A histidine on one of the target's helices, with a phenylalanine a turn to one side and leucine and methionine to the other, marks this site on a DUF7882 domain-containing protein from Microbacterium. The binder, an 82-residue miniprotein, lays its sheet against that helix and pairs its fifth strand with a short target strand. Every structure and binding outcome here is a computational prediction, and none comes from an experiment.

Target sequence: MLMYADTAGIQVEDRLLEHIRLAVGQRLRRGESFMLNLTTDDNGNSLRRNLWISPSIPLQFVAFGSRTPQINRTWVQAMGDTEDSTGTMTVMTEAESIEYFEHKHTRLMSDLHGSRRAELIAS

Starting binder: DEEENLPIIVEVFFKRKDGSEEYGPKEVKRKDAKKLARELLKKGKRLKVKEAVVEVPLSKEKSLVYYYDGEKDESQVYLYNN

The predicted pose of the binder on its target:
């Protein structure tokens, strides 16, 4: 459960919550503010939330399980990379984090083979 | 210079000859990023990968991309606009 300011808690699965905590925490430790985009299920409907994250706004990560979930550092990095790229940290699933980097890599490889985005400077 | 000691993320991708892929971002000081990229390409060559890609950000708009072609056993460096 993600507790934002004085609002009702947002239901988030424990493993996803822990990865959000790591990605958000890295920014908050540096005193950074940013937009967090989170999609949750609300009675069978997708609910998109945009939360302004700031060191001055209360935020709690409330896990239901007693043990820390397994951590995927690539997953944490993907969410951080979305914030670095757009100013909005987009919460994603573990599978989406793999796809995120696969698409990024595929785009880069395509560009190296003929895009004006890539200029050969050494061989 | 202070900026040269700031950490950046170098993104690393290896594609093996069996088609499997490895993906691993690495945090490094800016001043050491090009050296790390060259070392990672050498690692890819030692592992006989099909290809290796290492992206070193220069700014939000530009990167250096270190590329190893395992079929030709050749390395290239590109200036890439993000």
């Amino acid at each position: 459960m993600l507790m934002y300011a004085d609002t009702a808690g947002i239901q988030v699965e424990d493993r996803l919550l822990e990865h959000i905590r790591l990605a958000v925490g890295q920014r908050l430790r540096r005193g950074e503010s940013f937009m967090l985009n989170l999609t949750t299920d609300d009675n069978g409907n997708s609910l998109r939330r945009n939360l302004w994250i700031s060191p001055s706004i209360p935020l709690q990560f409330v896990a239901f399980g007693s043990r820390t979930p397994q951590i995927n550092r690539t997953w944490v990095q993907a969410m951080g990379d979305t914030e670095d790229s757009t100013g909005t940290m987009t919460v994603m699933t573990e599978a989406e984090s793999i796809e995120y980097f696969e698409h990024k890599h595929t785009r880069l490889m395509s560009d190296l083979h003929g895009s004006r985005r890539a200029e050969l400077i050494a061989s | 210079d202070e900026e040269e000691n700031l950490p950046i993320i170098v993104e690393v991708f290896f594609k093996r000859k069996d088609g499997s892929e490895e993906y691993g971002p690495k945090e490094v000081k800016r001043k050491d990023a090009k050296k790390l990229a060259r070392e990672l390409l050498k690692k890819g060559k030692r592992l006989k990968v099909k290809e290796a890609v290492v992206e070193v950000p220069l700014s939000k708009e530009k990167s250096l991309v270190y590329y190893y072609d395992g079929e030709k056993d050749e390395s290239q460096v590109y200036l890439y606009n993000n």

Each design is compared with the parent sequence, meaning the best one up to that point.

## Design 1: positions 67 and 80

Given Y67D/Y80K, the model expects greatly diminished binding. In the parent sequence, binder Tyr67 rests on target Met109 and Leu112, while binder Tyr80 lies against Leu108, Arg117 and Ala118 and hydrogen-bonds to Asp111. The variant cannot be placed reliably, plausibly because charges replace rings that cover nonpolar surface. Neither swap is kept.

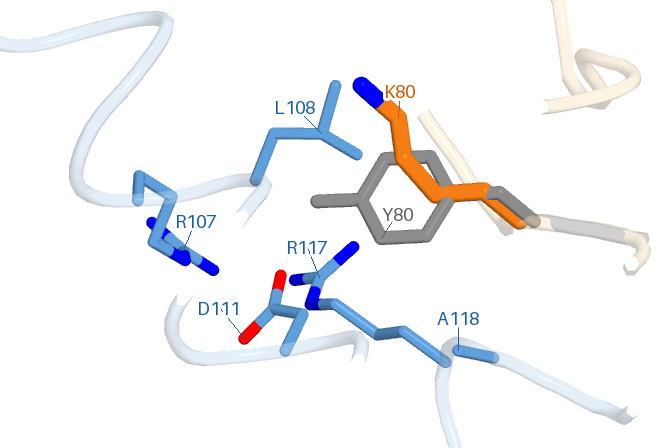
Y80K, laid onto the earlier pose near target Leu108, Asp111 and Arg117, with the old side chain gray, the new one orange and target residues blue. Throughout, dashed lines are the polar contacts of just the one model drawn; the text counts only contacts that most of the models share.

## Design 2: positions 21 and 51

With E21L/E51D, the binder is expected to bind more tightly. Binder Glu21 sits near the similarly charged target Glu102, whereas leucine nestles against Glu102 and His105. Binder Glu51 only grazes target Met109, but aspartate settles against it and hydrogen-bonds to His105. Reduced repulsion and closer fit may both contribute, and both swaps carry forward.

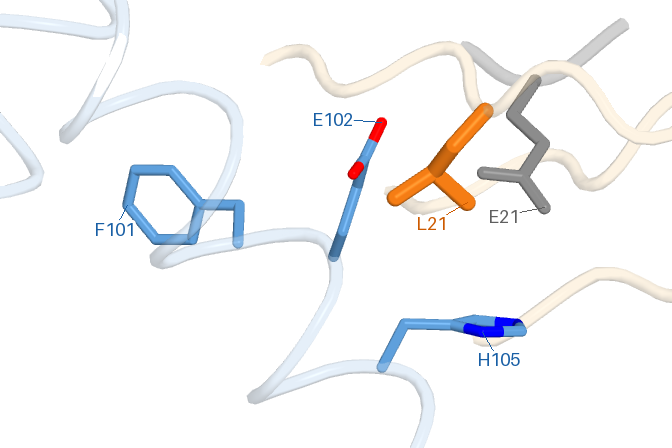
E21L beside target Phe101, Glu102 and His105.

## Design 3: positions 67 and 82

Y67L/N82Y leaves the binder's predicted hold about as it was. Binder Leu67 retains target Met109 but gives up Leu112 and His113, and binder Tyr82 loses a backbone hydrogen bond to Arg117. New packing elsewhere, including binder Val53 on target Leu108, may compensate. The parent sequence stays.

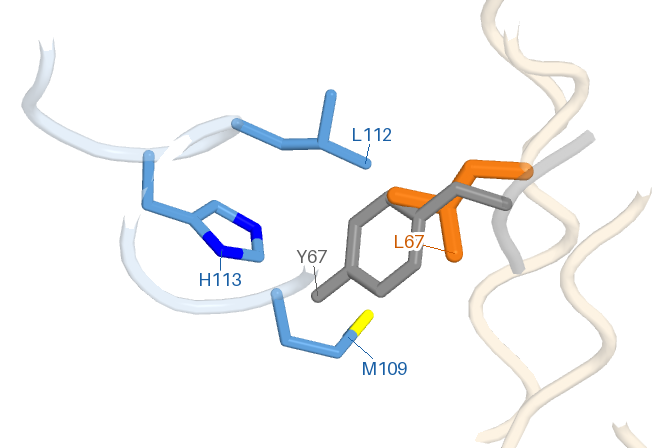
Y67L beside target Met109, Leu112 and His113.

## Design 4: positions 13 and 80

Given F13H/Y80D, modelled binding falls sharply, and the pair is dropped. Binder Phe13 ordinarily sits among target Phe101, Lys104, His105 and Leu108. The variant has no dependable placement, but histidine probably suits that patch less well, and aspartate at binder position 80 could repel target Asp111.

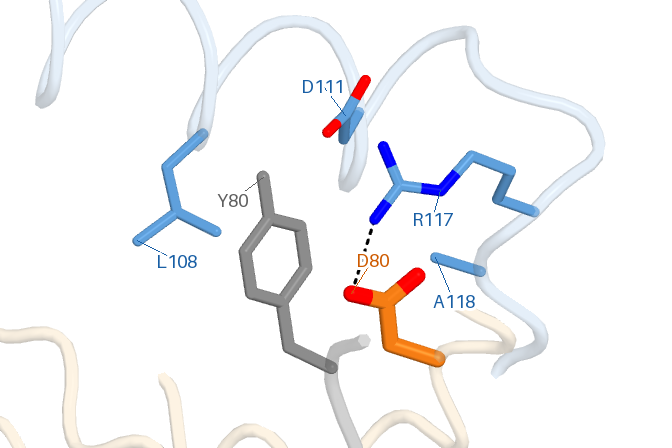
Y80D with target Leu108, Asp111, Arg117 and Ala118.

## Design 5: positions 76 and 80

With Q76I/Y80F, the binder is expected to bind less tightly. Binder Ile76 touches target Leu120 as glutamine does. Binder Phe80, lacking the hydroxyl, loses the hydrogen bond to target Asp111 and the contact with Leu108. This suggests the hydroxyl matters, although its effect is not isolated. Both swaps are set aside.

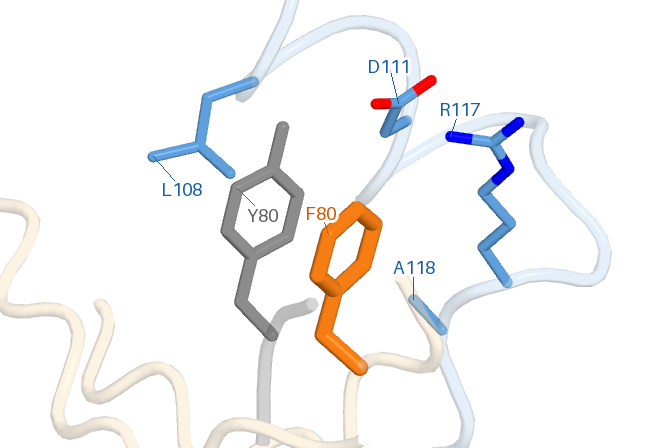
Y80F among target Leu108, Asp111, Arg117 and Ala118.

## Design 6: positions 51 and 81

D51E/N81E loosens the computed hold, so the parent sequence stands. Binder Glu51 still hydrogen-bonds to target His105 but no longer lies against Met109, perhaps because the longer chain fits less neatly. Binder Glu81 keeps its main-chain pairing with target Arg117 while losing a further hydrogen bond to it.

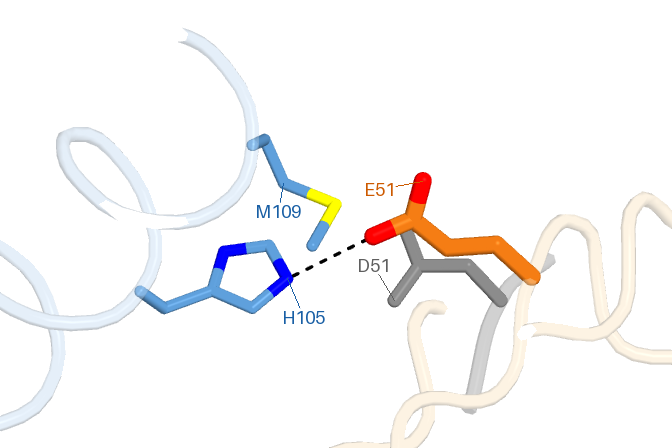
D51E beside target His105 and Met109.

## Design 7: positions 65 and 75

Given V65I/S75Y, the model expects improved binding. Binder position 65 touches target Leu112 before and after, and position 75 only brushes target Ser123 either way. The contacts do not explain the gain. Both swaps join the parent sequence.

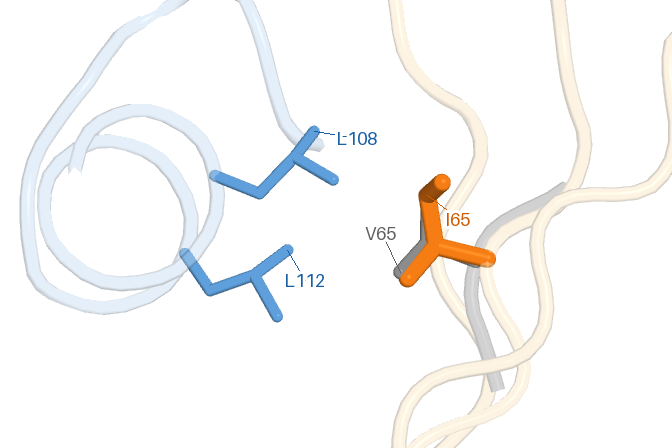
V65I near target Leu108 and Leu112.

## Design 8: positions 53 and 55

With V53L/E55V, tighter binding is predicted. Binder Val53 hardly reaches target His105, Leu108 and Met109, while the longer leucine presses against them. Binder Val55 gives up glutamate's salt bridge to target Lys104 and just skims Leu108. Fuller nonpolar packing seems to outweigh the lost charge pair, and both swaps carry forward.

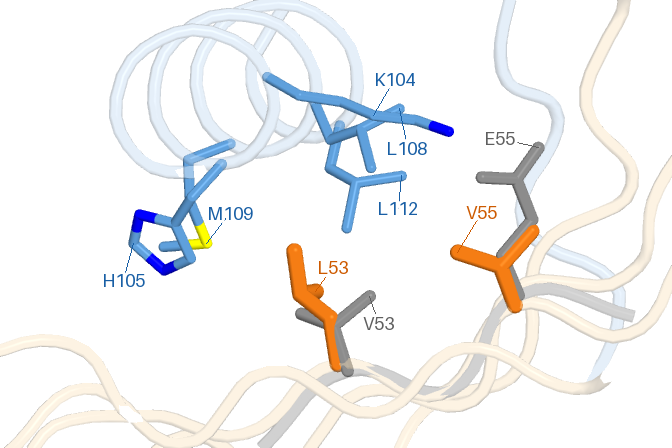
V53L/E55V facing target Lys104, His105, Leu108 and Met109.

## Design 9: positions 13 and 23

F13W/Y23A leaves the modelled hold much looser. Binder Trp13 keeps phenylalanine's contacts and adds a hydrogen bond to the backbone of target Phe101. Binder Ala23, however, loses tyrosine's packing against target Thr74 and Phe101. The missing ring is the more visible cost, though tryptophan's bulk may also hurt. Neither is retained.

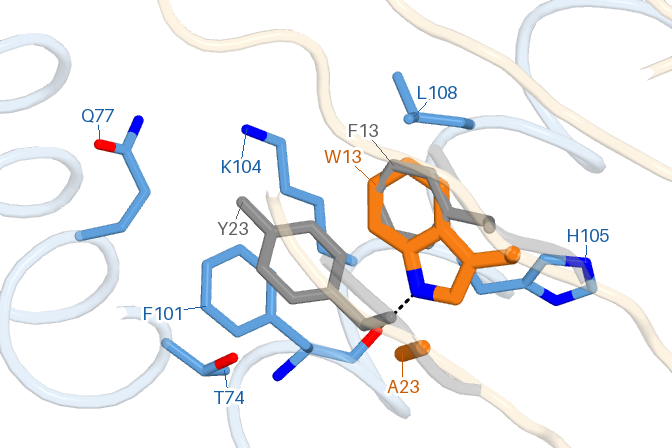
F13W/Y23A near target Thr74, Phe101 and His105.

## Design 10: positions 11 and 78

Given E11W/Y78W, predicted binding is greatly diminished, and the pair is discarded. Binder Trp11 meets target Gln77 and Phe101 and removes a like-charge pairing with Asp81, but forfeits the salt bridge to Lys104. Binder Trp78 keeps tyrosine's partners, while Phe13 loses target Leu108. The bulky rings may disturb neighbouring packing.

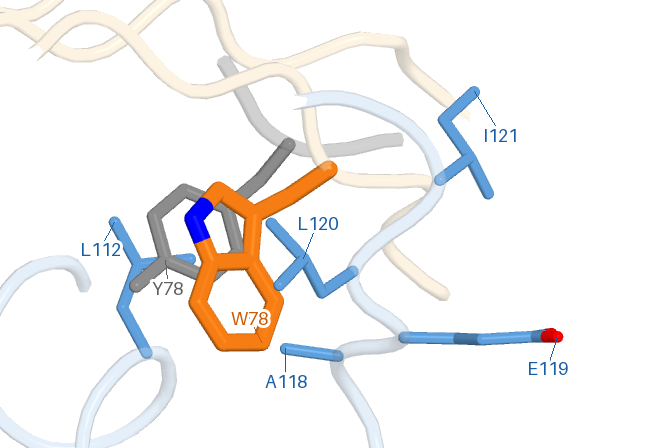
Y78W beside target Leu112, Ala118, Glu119 and Leu120.

## Design 11: positions 76 and 77

With Q76K/V77I, the binder is expected to bind about as tightly. Binder Lys76 still touches target Leu120, and binder Ile77 preserves the packing and backbone hydrogen bonds with Ile121 and Ala122. Pairing through the main chain probably explains this tolerance. The parent sequence is unchanged.

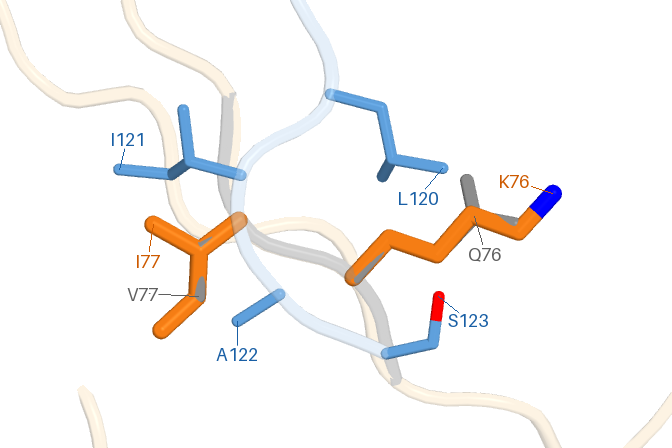
Q76K/V77I along target Leu120, Ile121 and Ala122.

## Design 12: positions 77 and 79

V77K/L79W leaves the computed hold roughly where it was. Binder Lys77 stays paired with target Ile121 but lets go of Ala122. Binder Trp79 keeps its backbone bond to target Glu119 and adds packing there, possibly offsetting the loss. Neither swap is adopted.

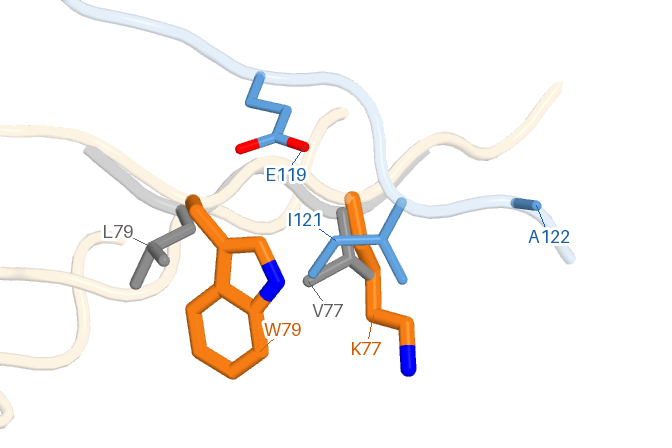
V77K/L79W along target Glu119, Ile121 and Ala122.

## Design 13: positions 77 and 79 again

Given V77A/L79P, the model expects diminished binding. Both binder positions lose steady contact, including the backbone bonds to target Glu119, Ile121 and Ala122. Proline has no amide hydrogen and fits strands poorly, so it probably disrupts the pairing, though alanine may contribute. The parent sequence remains.

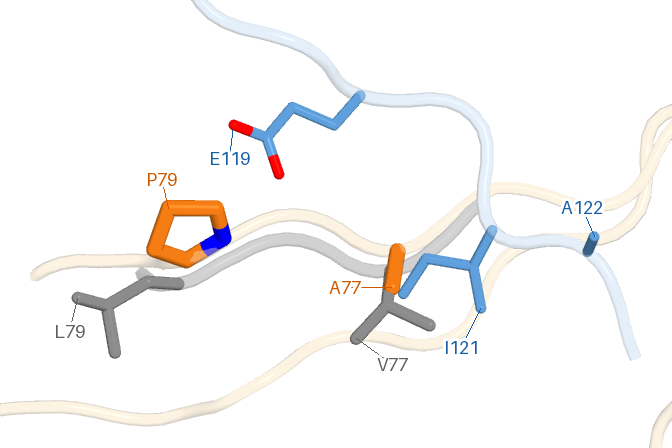
V77A/L79P with target Glu119, Ile121 and Ala122.

## Design 14: positions 13 and 75

With F13R/Y75F, far weaker binding is predicted. Binder Arg13 retains target His105 but loses Phe101, Lys104 and Leu108, and binder Asp51 loses its hydrogen bond to His105. Binder position 75 stays peripheral, so placing a charge where phenylalanine fits is the likelier cause. Both swaps are dropped.

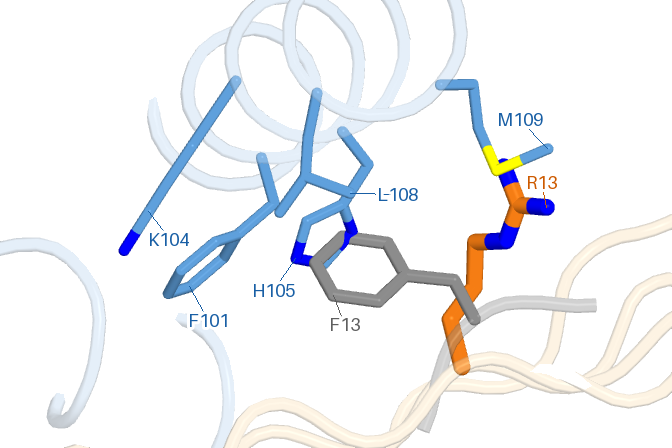
F13R with target Phe101, Lys104, His105 and Leu108.

## Design 15: positions 13 and 23 again

F13S/Y23M greatly loosens the predicted hold and is not kept. Binder Ser13 hydrogen-bonds to target His105 but no longer reaches Phe101, Lys104 or Leu108. Binder Met23 preserves contact with target Thr74 and Phe101, which suggests that losing the ring at position 13 is the main cost.

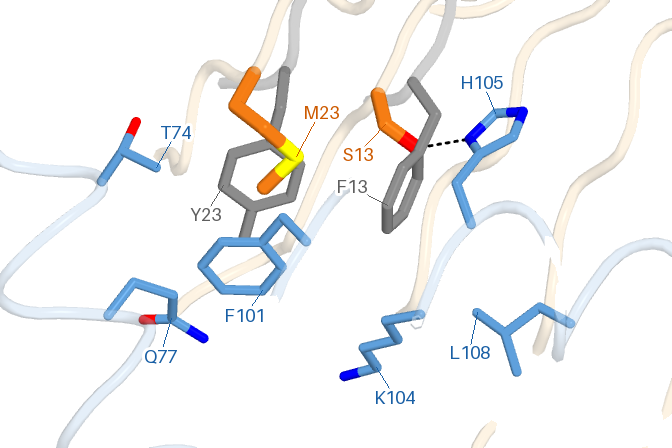
F13S/Y23M near target Thr74, Phe101, His105 and Leu108.

## Design 16: positions 21 and 80

Given L21A/Y80E, the model expects much weaker binding. Binder Ala21 loses target Phe101 and His105 and scarcely reaches Glu102. Binder Glu80 loses target Leu108 and Arg117 and puts a negative charge beside Asp111 in place of a hydrogen bond. Both swaps plausibly hurt, and neither carries forward.

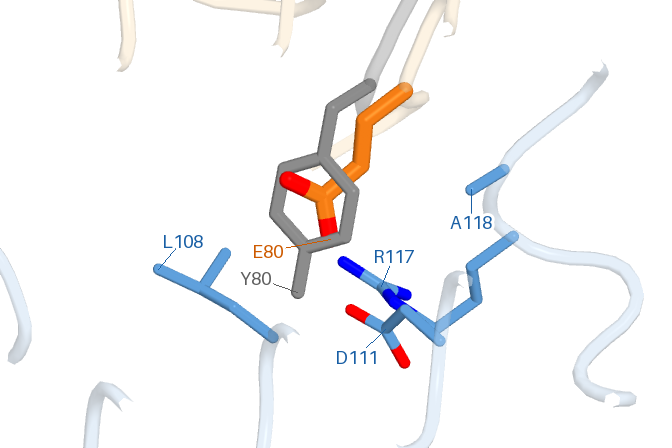
Y80E with target Leu108, Asp111, Arg117 and Ala118.

## What the predictions favor

Design 8 ranks best overall. It carries E21L/E51D/V53L/E55V/V65I/S75Y and is predicted to bind far better than the start, with a confidently modelled interface.

Final binder: DEEENLPIIVEVFFKRKDGSLEYGPKEVKRKDAKKLARELLKKGKRLKVKDALVVVPLSKEKSLIYYYDGEKDEYQVYLYNN

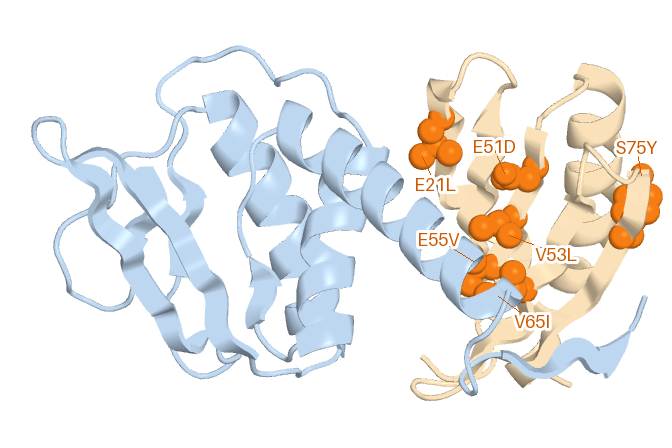
The final complex, with the target pale blue, the binder pale orange and side chains that differ from the start as orange spheres.

Against the target's helices, the predictions favor close nonpolar cover: binder Phe13 between target Phe101 and Leu108, leucines at binder positions 21 and 53 around target His105, and a substantial side chain such as Tyr23 over target Thr74 and Phe101. They also favor hydrogen bonds from binder Asp51 to target His105 and from binder Tyr80 to target Asp111. Binder Val55, Ile65 and Tyr75 belong to the preferred set, though paired swaps leave individual contributions uncertain.

Along the target strand from Arg117 to Ala122, the predictions favor intact backbone pairing through binder positions 77, 79 and 81, with some freedom of side chain at 76, 77 and 79. They disfavor designs with proline in that binder strand, small or polar residues at 13, alanine at 21 or 23, tryptophans at both 11 and 78, charge at 80, or an acid facing target Glu102.